Interviewer: One leucine on a target helix is surrounded by the nanobody's framework and CDR3. What site does it belong to?

The target is a ChrR-like cupin domain-containing protein from Pseudomonadota: MRFSMNNKNTPPVLDALLIEALATASPAEAPSADASARMREQLFQRVHQPAADYLFVHSHQGDWVRLRRGISQKLLREDAQTRSFLLRMEPGSRLPPHDHALDEEALVLEGDATINGVLCHAGDYHLAPHGKPHDWLTTESGCLLFIRGAADRHAR

The starting nanobody is: QVQLQESGGGLVEAGGSLRLSCLGSGLVSRLDLEGWFRQAPGKEREFVASINSKSGSTNYADSVKGRFTISRDNAKNTVYLQMSSLKPEDTAVYYCAGGGIFFPAVWGQGTQVTVSS

Structure prediction before any mutation:
């Protein structure tokens, strides 16, 4: 699906990207067995972590979830204030400017990422202050990022 | 972690009106955008309307502009699609969907809208 652009109106970039991502996803088709299998896997992983005061997520653990074409996420942890996750971006994918409720940290683990116009490689770190939108995050060869940002509240 | 549930579908005569509702539960604040898609028998799913939960900006497919209005009640975590001047071509299963920059797509189960001539 594509939006037409004209002189007076362009859709906000984030809205257009999310509409396209929704348009390419399937309506709820996954059988309940697949959802049950994922829940059982997560439960078994927690049983094998005896140190209750510490959290370990080994590289083979956790579930990659596709957010949209070329972008996948693995949640590492979340509490009431913040969450930490990995973001895997295929070559040429882009992350649009967006607002953050708290400062958003990004550490490049693999590949390349251009963040606010600055090329970053593995080991490079970026902090996006809350309330200050940044430019697109892009990758030419693909990247793996660690990201920490605000958690959202559960709706009741 | 986010569930969407549609309601309000049914049978209506051409020229009539119908309001669809999409109730969100769970971590709904992670959604940046919510909207409606529809799928008629034998056709591909198509975009109908969207609303950004943060900015309030709206978008509409050309086929529904001027006839459909999307809105959101933040206190109720509910998105509405007010449909008026309905045509037989609007007959479809209507799906509520949502997503975010760091949150994957979620979909409701769909609600049937049938417009009779």
């Amino acid at each position: 699906m594509r939006f037409s652009m004209n002189n007076k109106n362009t859709p906000p970039v984030l809205d257009a990207l999310l509409i396209e991502a929704l348009a390419t996803a399937s309506p709820a088709e996954a059988p309940s067995a697949d959802a049950s299998a994922r829940m059982r896997e997560q439960l078994f992983q927690r049983v094998h972590q005896p140190a209750a005061d510490y959290l370990f997520v080994h590289s083979h653990q956790g579930d990659w979830v596709r957010l949209r074409r070329g972008i996948s996420q693995k949640l590492l942890r979340e509490d009431a204030q913040t969450r930490s996750f990995l973001l895997r971006m295929e070559p040429g994918s882009r992350l649009p400017p967006h607002d953050h409720a708290l400062d958003e940290e990004a550490l490049v683990l693999e590949g390349d990422a251009t963040i606010n116009g600055v090329l970053c490689h593995a080991g490079d770190y970026h902090l996006a202050p809350h309330g200050k939108p940044h430019d697109w995050l892009t990758t030419e060869s693909g990247c793996l990022l660690f990201i920490r940002g605000a958690a959202d509240r559960h709706a009741r | 972690q986010v569930q969407l549930q549609e309601s309000g579908g049914g049978l209506v005569e051409a020229g009539g009106s119908l309001r669809l509702s999409c109730l969100g539960s769970g971590l709904v604040s992670r959604l940046d955008l919510e909207g409606w898609f529809r799928q008629a028998p034998g056709k591909e799913r198509e975009f109908v309307a969207s609303i950004n939960s943060k900015s309030g900006s709206t978008n509409y497919a050309d086929s529904v502009k001027g006839r459909f209005t999307i809105s959101r009640d933040n206190a109720k975590n509910t998105v509405y699609l007010q449909m008026s001047s309905l045509k037989p071509e609007d007959t479809a299963v209507y799906y509520c969907a949502g997503g975010g920059i760091f949150f994957p797509a979620v979909w409701g189960q769909g609600t049937q809208v049938t417009v009779s001539s």

Designer: That is target Leu22, numbering each chain sequentially rather than by an antibody scheme. Binder Phe37, Ala97 and Trp107 rest against it. Elsewhere, CDR3 reaches the target's strands and CDR1 meets its C-terminal tail. All structures and outcomes here are computed, not measured. Each mutant is compared with the parent, the best design so far.

Interviewer: What does Ser50→Pro do to target engagement?

Designer: Probably very little. Both residues at this CDR2 position lie against target Ile19. Binder Ser57 and Asn59 lose contacts with target Asp15 and Ile19, while binder Asp32 and Phe102 gain contacts with target Arg153 and Arg83. These shifts may cancel out, and the parent keeps serine.

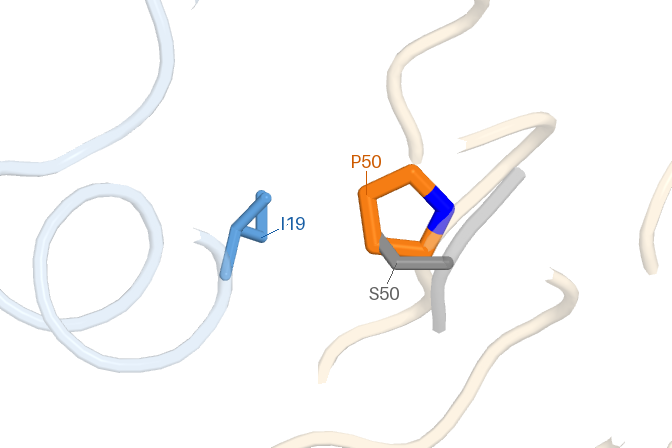
Ser50→Pro beside target Ile19, with the old side chain gray, the new one orange and target residues blue. Dashes in these pictures mark polar contacts in a single prediction; some don't hold up in repeat predictions, and the text doesn't count them.

Interviewer: Will the target be bound less tightly after Ser29→Tyr/Ser50→Lys?

Designer: Yes, far less tightly, by prediction. In the parent, CDR1 Ser29 hydrogen-bonds to the backbone of target Arg153. The mutant has no reliable placement, so its contacts are unknown. Lysine's charge may suit hydrophobic target Ile19 poorly, but either mutation could be responsible. Neither is kept.

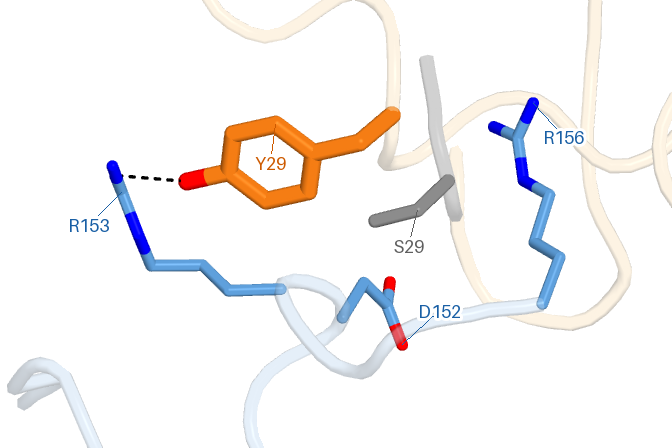
Ser29→Tyr with target Asp152, Arg153 and Arg156.

Interviewer: Does the nanobody bind better with Gly26→Leu/Phe102→His?

Designer: No, predicted binding is worse, and the parent stays. Its Gly26, in CDR1, pairs backbone to backbone with target Ala155. Its Phe102, in CDR3, nestles among target Phe85, Leu87, Leu95, His98, Glu104 and Ile147. A smaller, polar histidine may fill that largely hydrophobic pocket less well, though the mutant's pose is uncertain and the glycine could matter too.

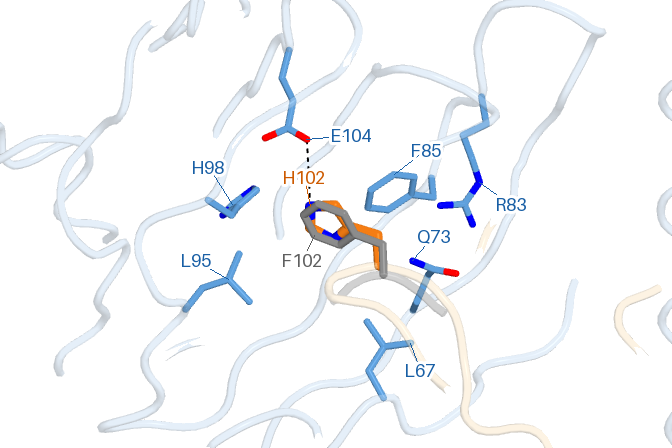
Phe102→His with target residues including Phe85, Leu95, His98 and Glu104.

Interviewer: What do you expect from Leu33→Phe/Ala97→Val?

Designer: Probably much weaker engagement, so both are dropped. CDR1 Leu33 sits against target Asp15, Leu18 and Ile19, and CDR3 Ala97 against target Leu22. Enlarging both may crowd the helix, but there is no trustworthy pose to confirm that.

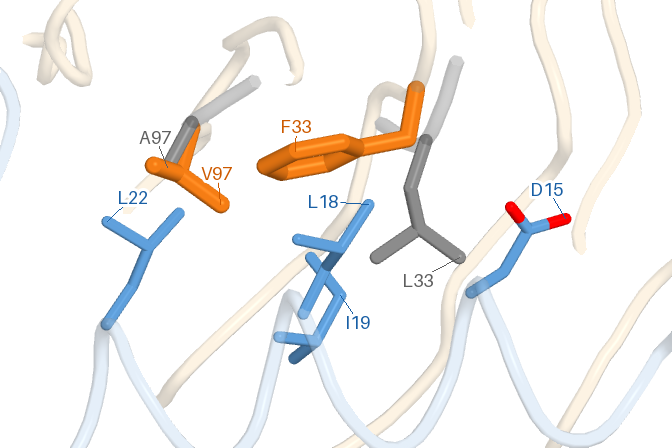
Leu33→Phe/Ala97→Val with target Asp15, Leu18, Ile19 and Leu22.

Interviewer: Is the target held less tightly after Gly26→Val/Ser50→Glu?

Designer: Yes, less tightly in the prediction, with no settled pose, and the parent stands. Valine could restrict the backbone that bonds to target Ala155. Glutamate would put a negative charge beside target Ile19 and near acidic Asp15. Either could explain the loss.

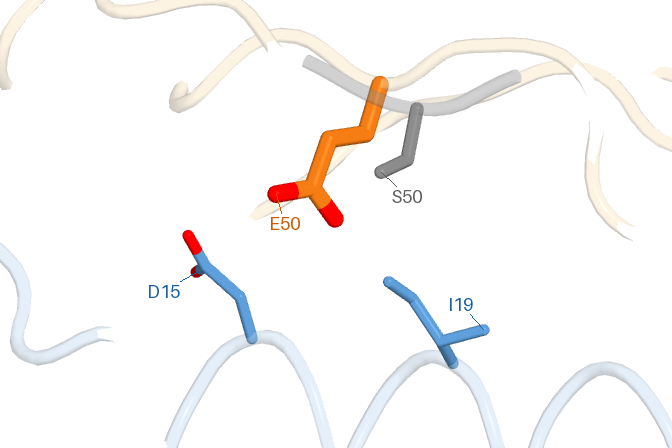
Ser50→Glu with target Asp15 and Ile19.

Interviewer: Is binding better with Arg30→Ala?

Designer: No, it is predicted to be about the same. This CDR1 arginine forms a salt bridge with target Glu78 but also lies near positively charged target Arg83. Alanine removes both the attraction and the repulsion, which may balance. It still touches target Asp152, whose backbone gains a hydrogen bond from binder Ser29. The parent retains arginine.

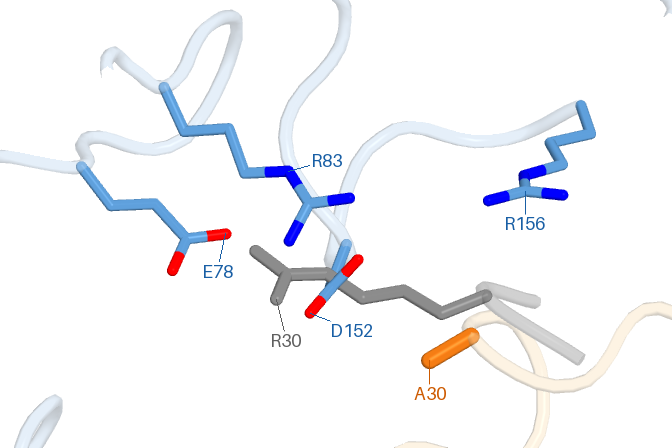
Arg30→Ala with target Glu78, Arg83, Asp152 and Arg156.

Interviewer: Predict the consequence of Ser29→Leu/Ser50→Glu.

Designer: Probably far weaker engagement, and neither is carried forward. The mutant cannot be placed with confidence, so the fate of the contacts with target Arg153 and Ile19 is unclear. Charge at binder position 50 again accompanies a loss, which is suggestive, although it never appears alone.

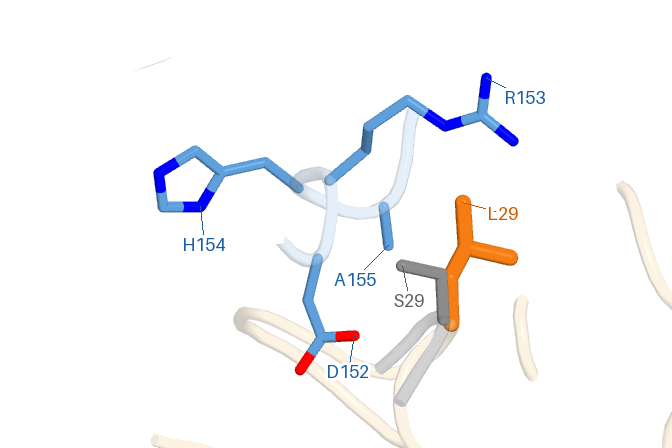
Ser29→Leu with target Asp152, Arg153, His154 and Ala155.

Interviewer: Will Gly98→Asn/Gly100→Ile loosen the hold on the target?

Designer: Yes, the modelled hold is far looser. These CDR3 glycines only graze the target, Gly98 at Leu22 and Gly100 at Leu18 and Arg68. Such faint contacts explain little, and the mutant's pose is unresolved. Perhaps the loop needs glycine's small size or backbone freedom. Both glycines stay.

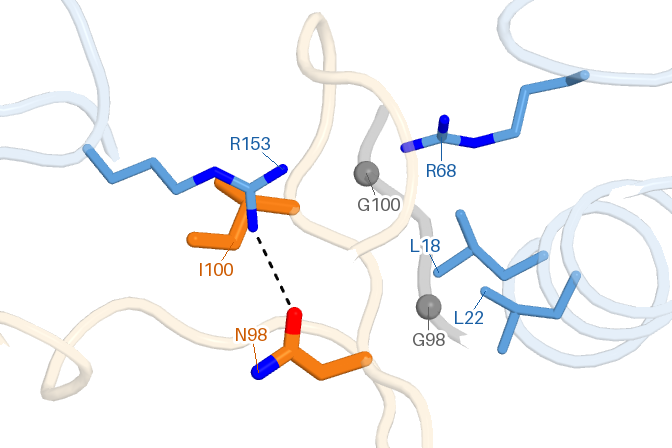
Gly98→Asn/Gly100→Ile with target Leu18, Leu22, Arg68 and Arg153.

Interviewer: Does it bind better with Gly99→Thr/Phe103→Tyr?

Designer: Yes, far better, by prediction, and this becomes the parent. In CDR3, Gly99 hardly reaches target Leu18 and Leu22, whereas threonine fits against both. Position 103 only brushes target Leu67 with either ring. Binder Gly100 gains a backbone hydrogen bond to target Arg68, while binder Tyr95, Ile101 and Phe102 lose contacts with target Pro27, Leu95 and Gln73, respectively. Threonine plausibly fills a gap beside the helix, but its effect cannot be separated from the tyrosine's.

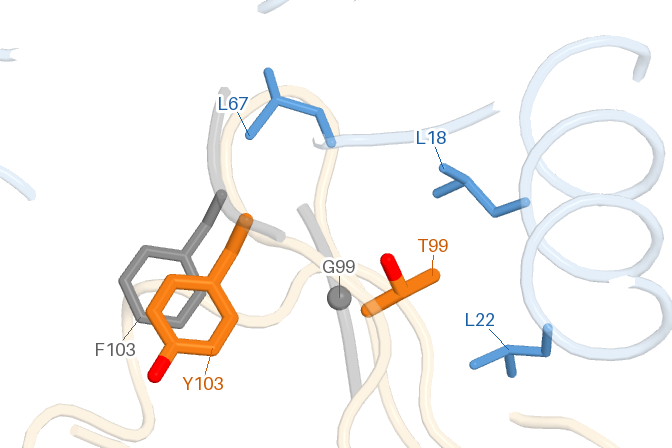
Gly99→Thr/Phe103→Tyr with target Leu18, Leu22 and Leu67.

Interviewer: How should Gly98→Pro/Thr99→Gly affect engagement?

Designer: It probably weakens greatly, so the parent is unchanged. Glycine removes the side chain lying against target Leu18 and Leu22, and proline may distort CDR3. No dependable pose emerges, and with both mutations present, this does not isolate threonine's contribution.

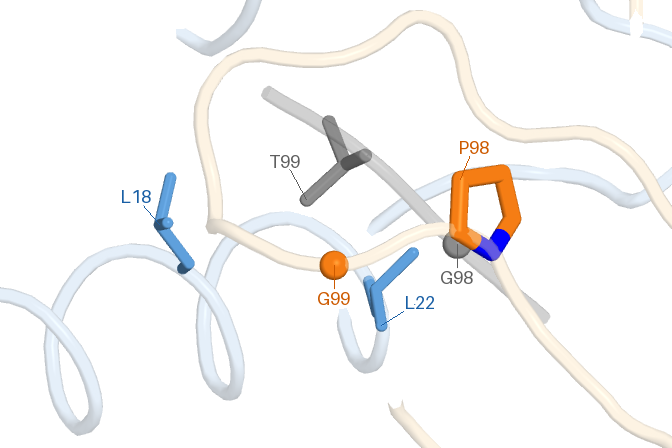
Gly98→Pro/Thr99→Gly laid onto the parent's pose, with target Leu18 and Leu22.

Interviewer: Will the target be bound less tightly after Lys54→Gly?

Designer: No, more tightly, as computed, and Gly54 joins the parent. The CDR2 lysine has no steady target contact, while glycine just skims target His154. Binder Ser29 now rests on target Asp152, and binder Arg30 shifts its packing from there to target Ala151, hydrogen-bonding to that backbone. Binder Gly100 loses its bond to target Arg68. Removing a long, charged side chain may let the tail settle against CDR1.

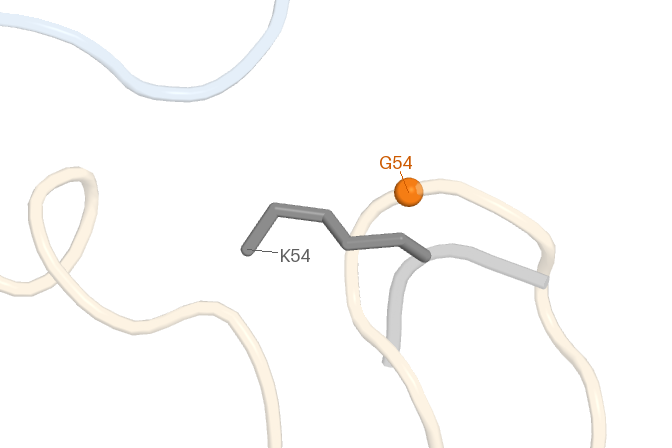
Lys54→Gly, with no target residue close enough to be drawn.

Interviewer: Does Ser29→Arg/Ala105→Pro give better binding?

Designer: Yes, predicted binding is better, and both enter the parent. Arg29 keeps the backbone bond to target Arg153, replaces serine's hydrogen bond to target Asp152 with a salt bridge, and leans on target Arg156. In CDR3, Pro105 sits against target Leu22 and Ala25, which alanine scarcely reaches. Charge pairing and added hydrophobic contact could each contribute.

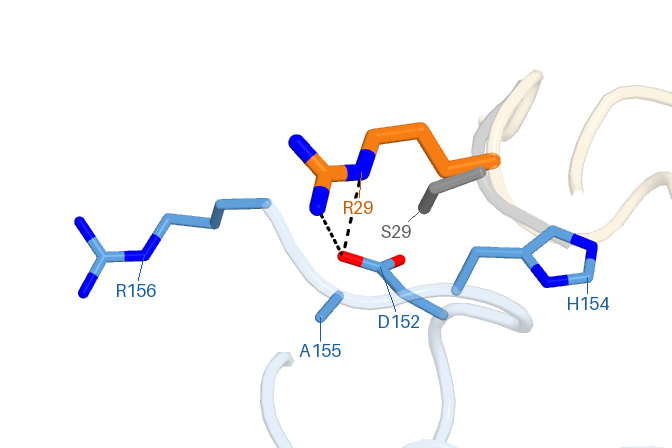
Ser29→Arg with target Asp152, His154, Ala155 and Arg156.

Interviewer: What follows for engagement from Leu33→Asp/Pro105→Asn?

Designer: It is probably much weaker, and both are discarded. Asp33 touches target Leu14 instead of Asp15, Leu18 and Ile19, and Asn105 touches target Ala21 instead of Leu22 and Ala25. Binder Ser50 and Asn52 also lose target Ile19 and Asp15. New hydrogen bonds from binder Thr99 and Gly100 to target Arg68 apparently cannot compensate. Polar side chains likely suit this greasy helix face poorly, and aspartate may repel target Asp15.

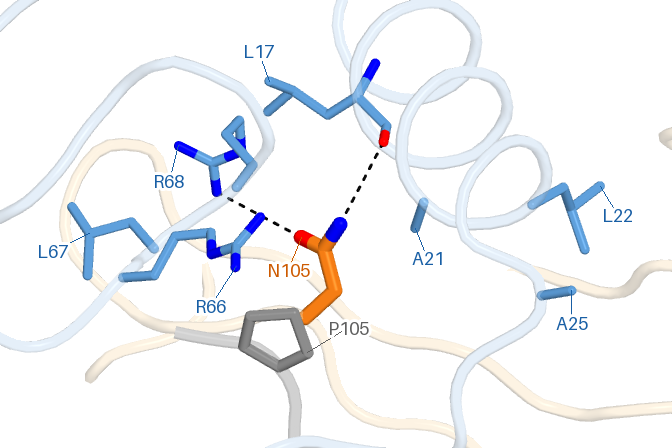
Pro105→Asn with target residues including Ala21, Leu22 and Ala25.

Interviewer: Is the target bound less tightly with Leu27→Ile/Phe102→Pro?

Designer: Yes, far less tightly in the prediction, so the parent remains. CDR1 Leu27 makes only glancing contact with target Glu78. Phe102 fills its pocket, and its backbone now bonds to target Gln73 and Arg83. Proline lacks both the aromatic ring and a backbone NH, making it the likelier cause, though the mutations are paired and the pose is uncertain.

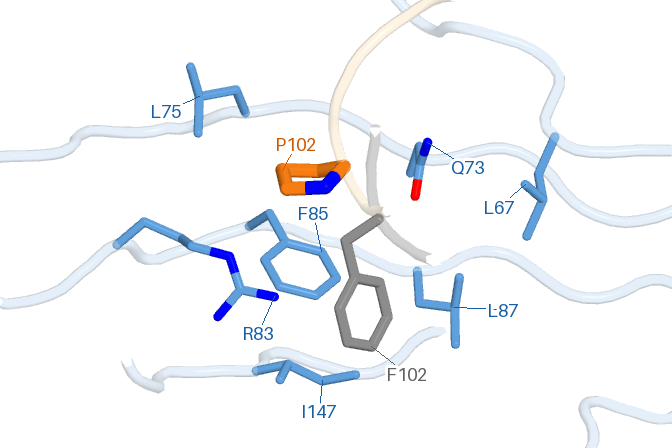
Phe102→Pro with target residues including Gln73, Arg83, Phe85, Leu87 and Ile147.

Interviewer: Does the nanobody bind better with Leu33→Arg/Ala97→Glu?

Designer: No, it is expected to bind far worse, and neither is adopted. Long, charged side chains replace nonpolar ones facing target Leu18, Ile19 and Leu22. Burying them is presumably costly, but no credible pose shows where they go.

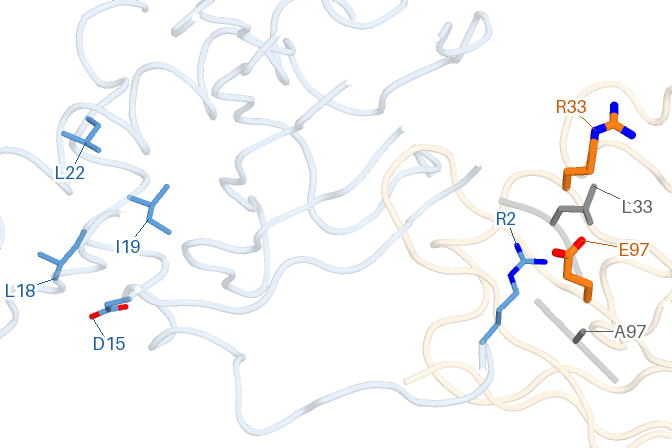
Leu33→Arg/Ala97→Glu with target Arg2, Asp15, Leu18, Ile19 and Leu22.

Interviewer: Which design comes out best overall?

Designer: The one carrying Ser29→Arg/Lys54→Gly/Gly99→Thr/Phe103→Tyr/Ala105→Pro. It is predicted to bind far better than the start, with a confidently modelled interface.

Its sequence is: QVQLQESGGGLVEAGGSLRLSCLGSGLVRRLDLEGWFRQAPGKEREFVASINSGSGSTNYADSVKGRFTISRDNAKNTVYLQMSSLKPEDTAVYYCAGTGIFYPPVWGQGTQVTVSS

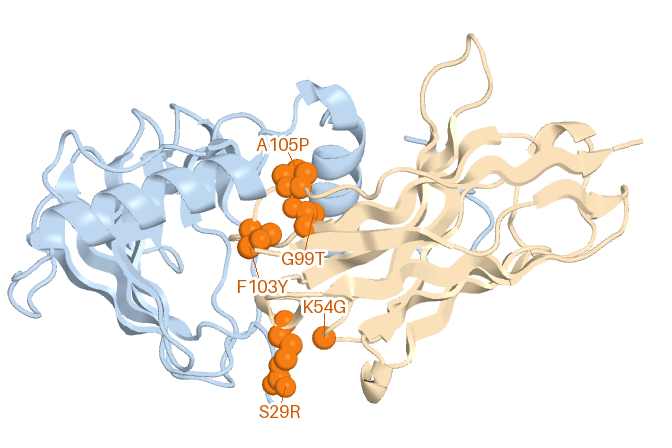
The final complex, with the target pale blue, the binder pale orange and side chains that differ from the start as orange spheres.

Interviewer: So what does this target want from a binder?

Designer: The predictions favor a close, mostly nonpolar cover for target Leu18, Ile19 and Leu22. Binder Leu33, Ala97, Thr99 and Pro105 provide it, alongside framework Phe37, Phe47 and Trp107. At its edges, binder Arg45 hydrogen-bonds to the target backbone, and polar CDR2 residues to target Asp15.

They also favor a hydrophobic aromatic ring at binder position 102 for the pocket, and glycine at 54 near the tail. Arginine at 29 complements target Asp152, while the arginine at 30 appears dispensable.

They disfavor charge at binder positions 33, 50 and 97, extra bulk at 33 and 97, asparagine at 105, and replacing Phe102 or the glycines at 26, 98 and 100. Those warnings all come from paired mutations, so the blame on any single position remains an inference.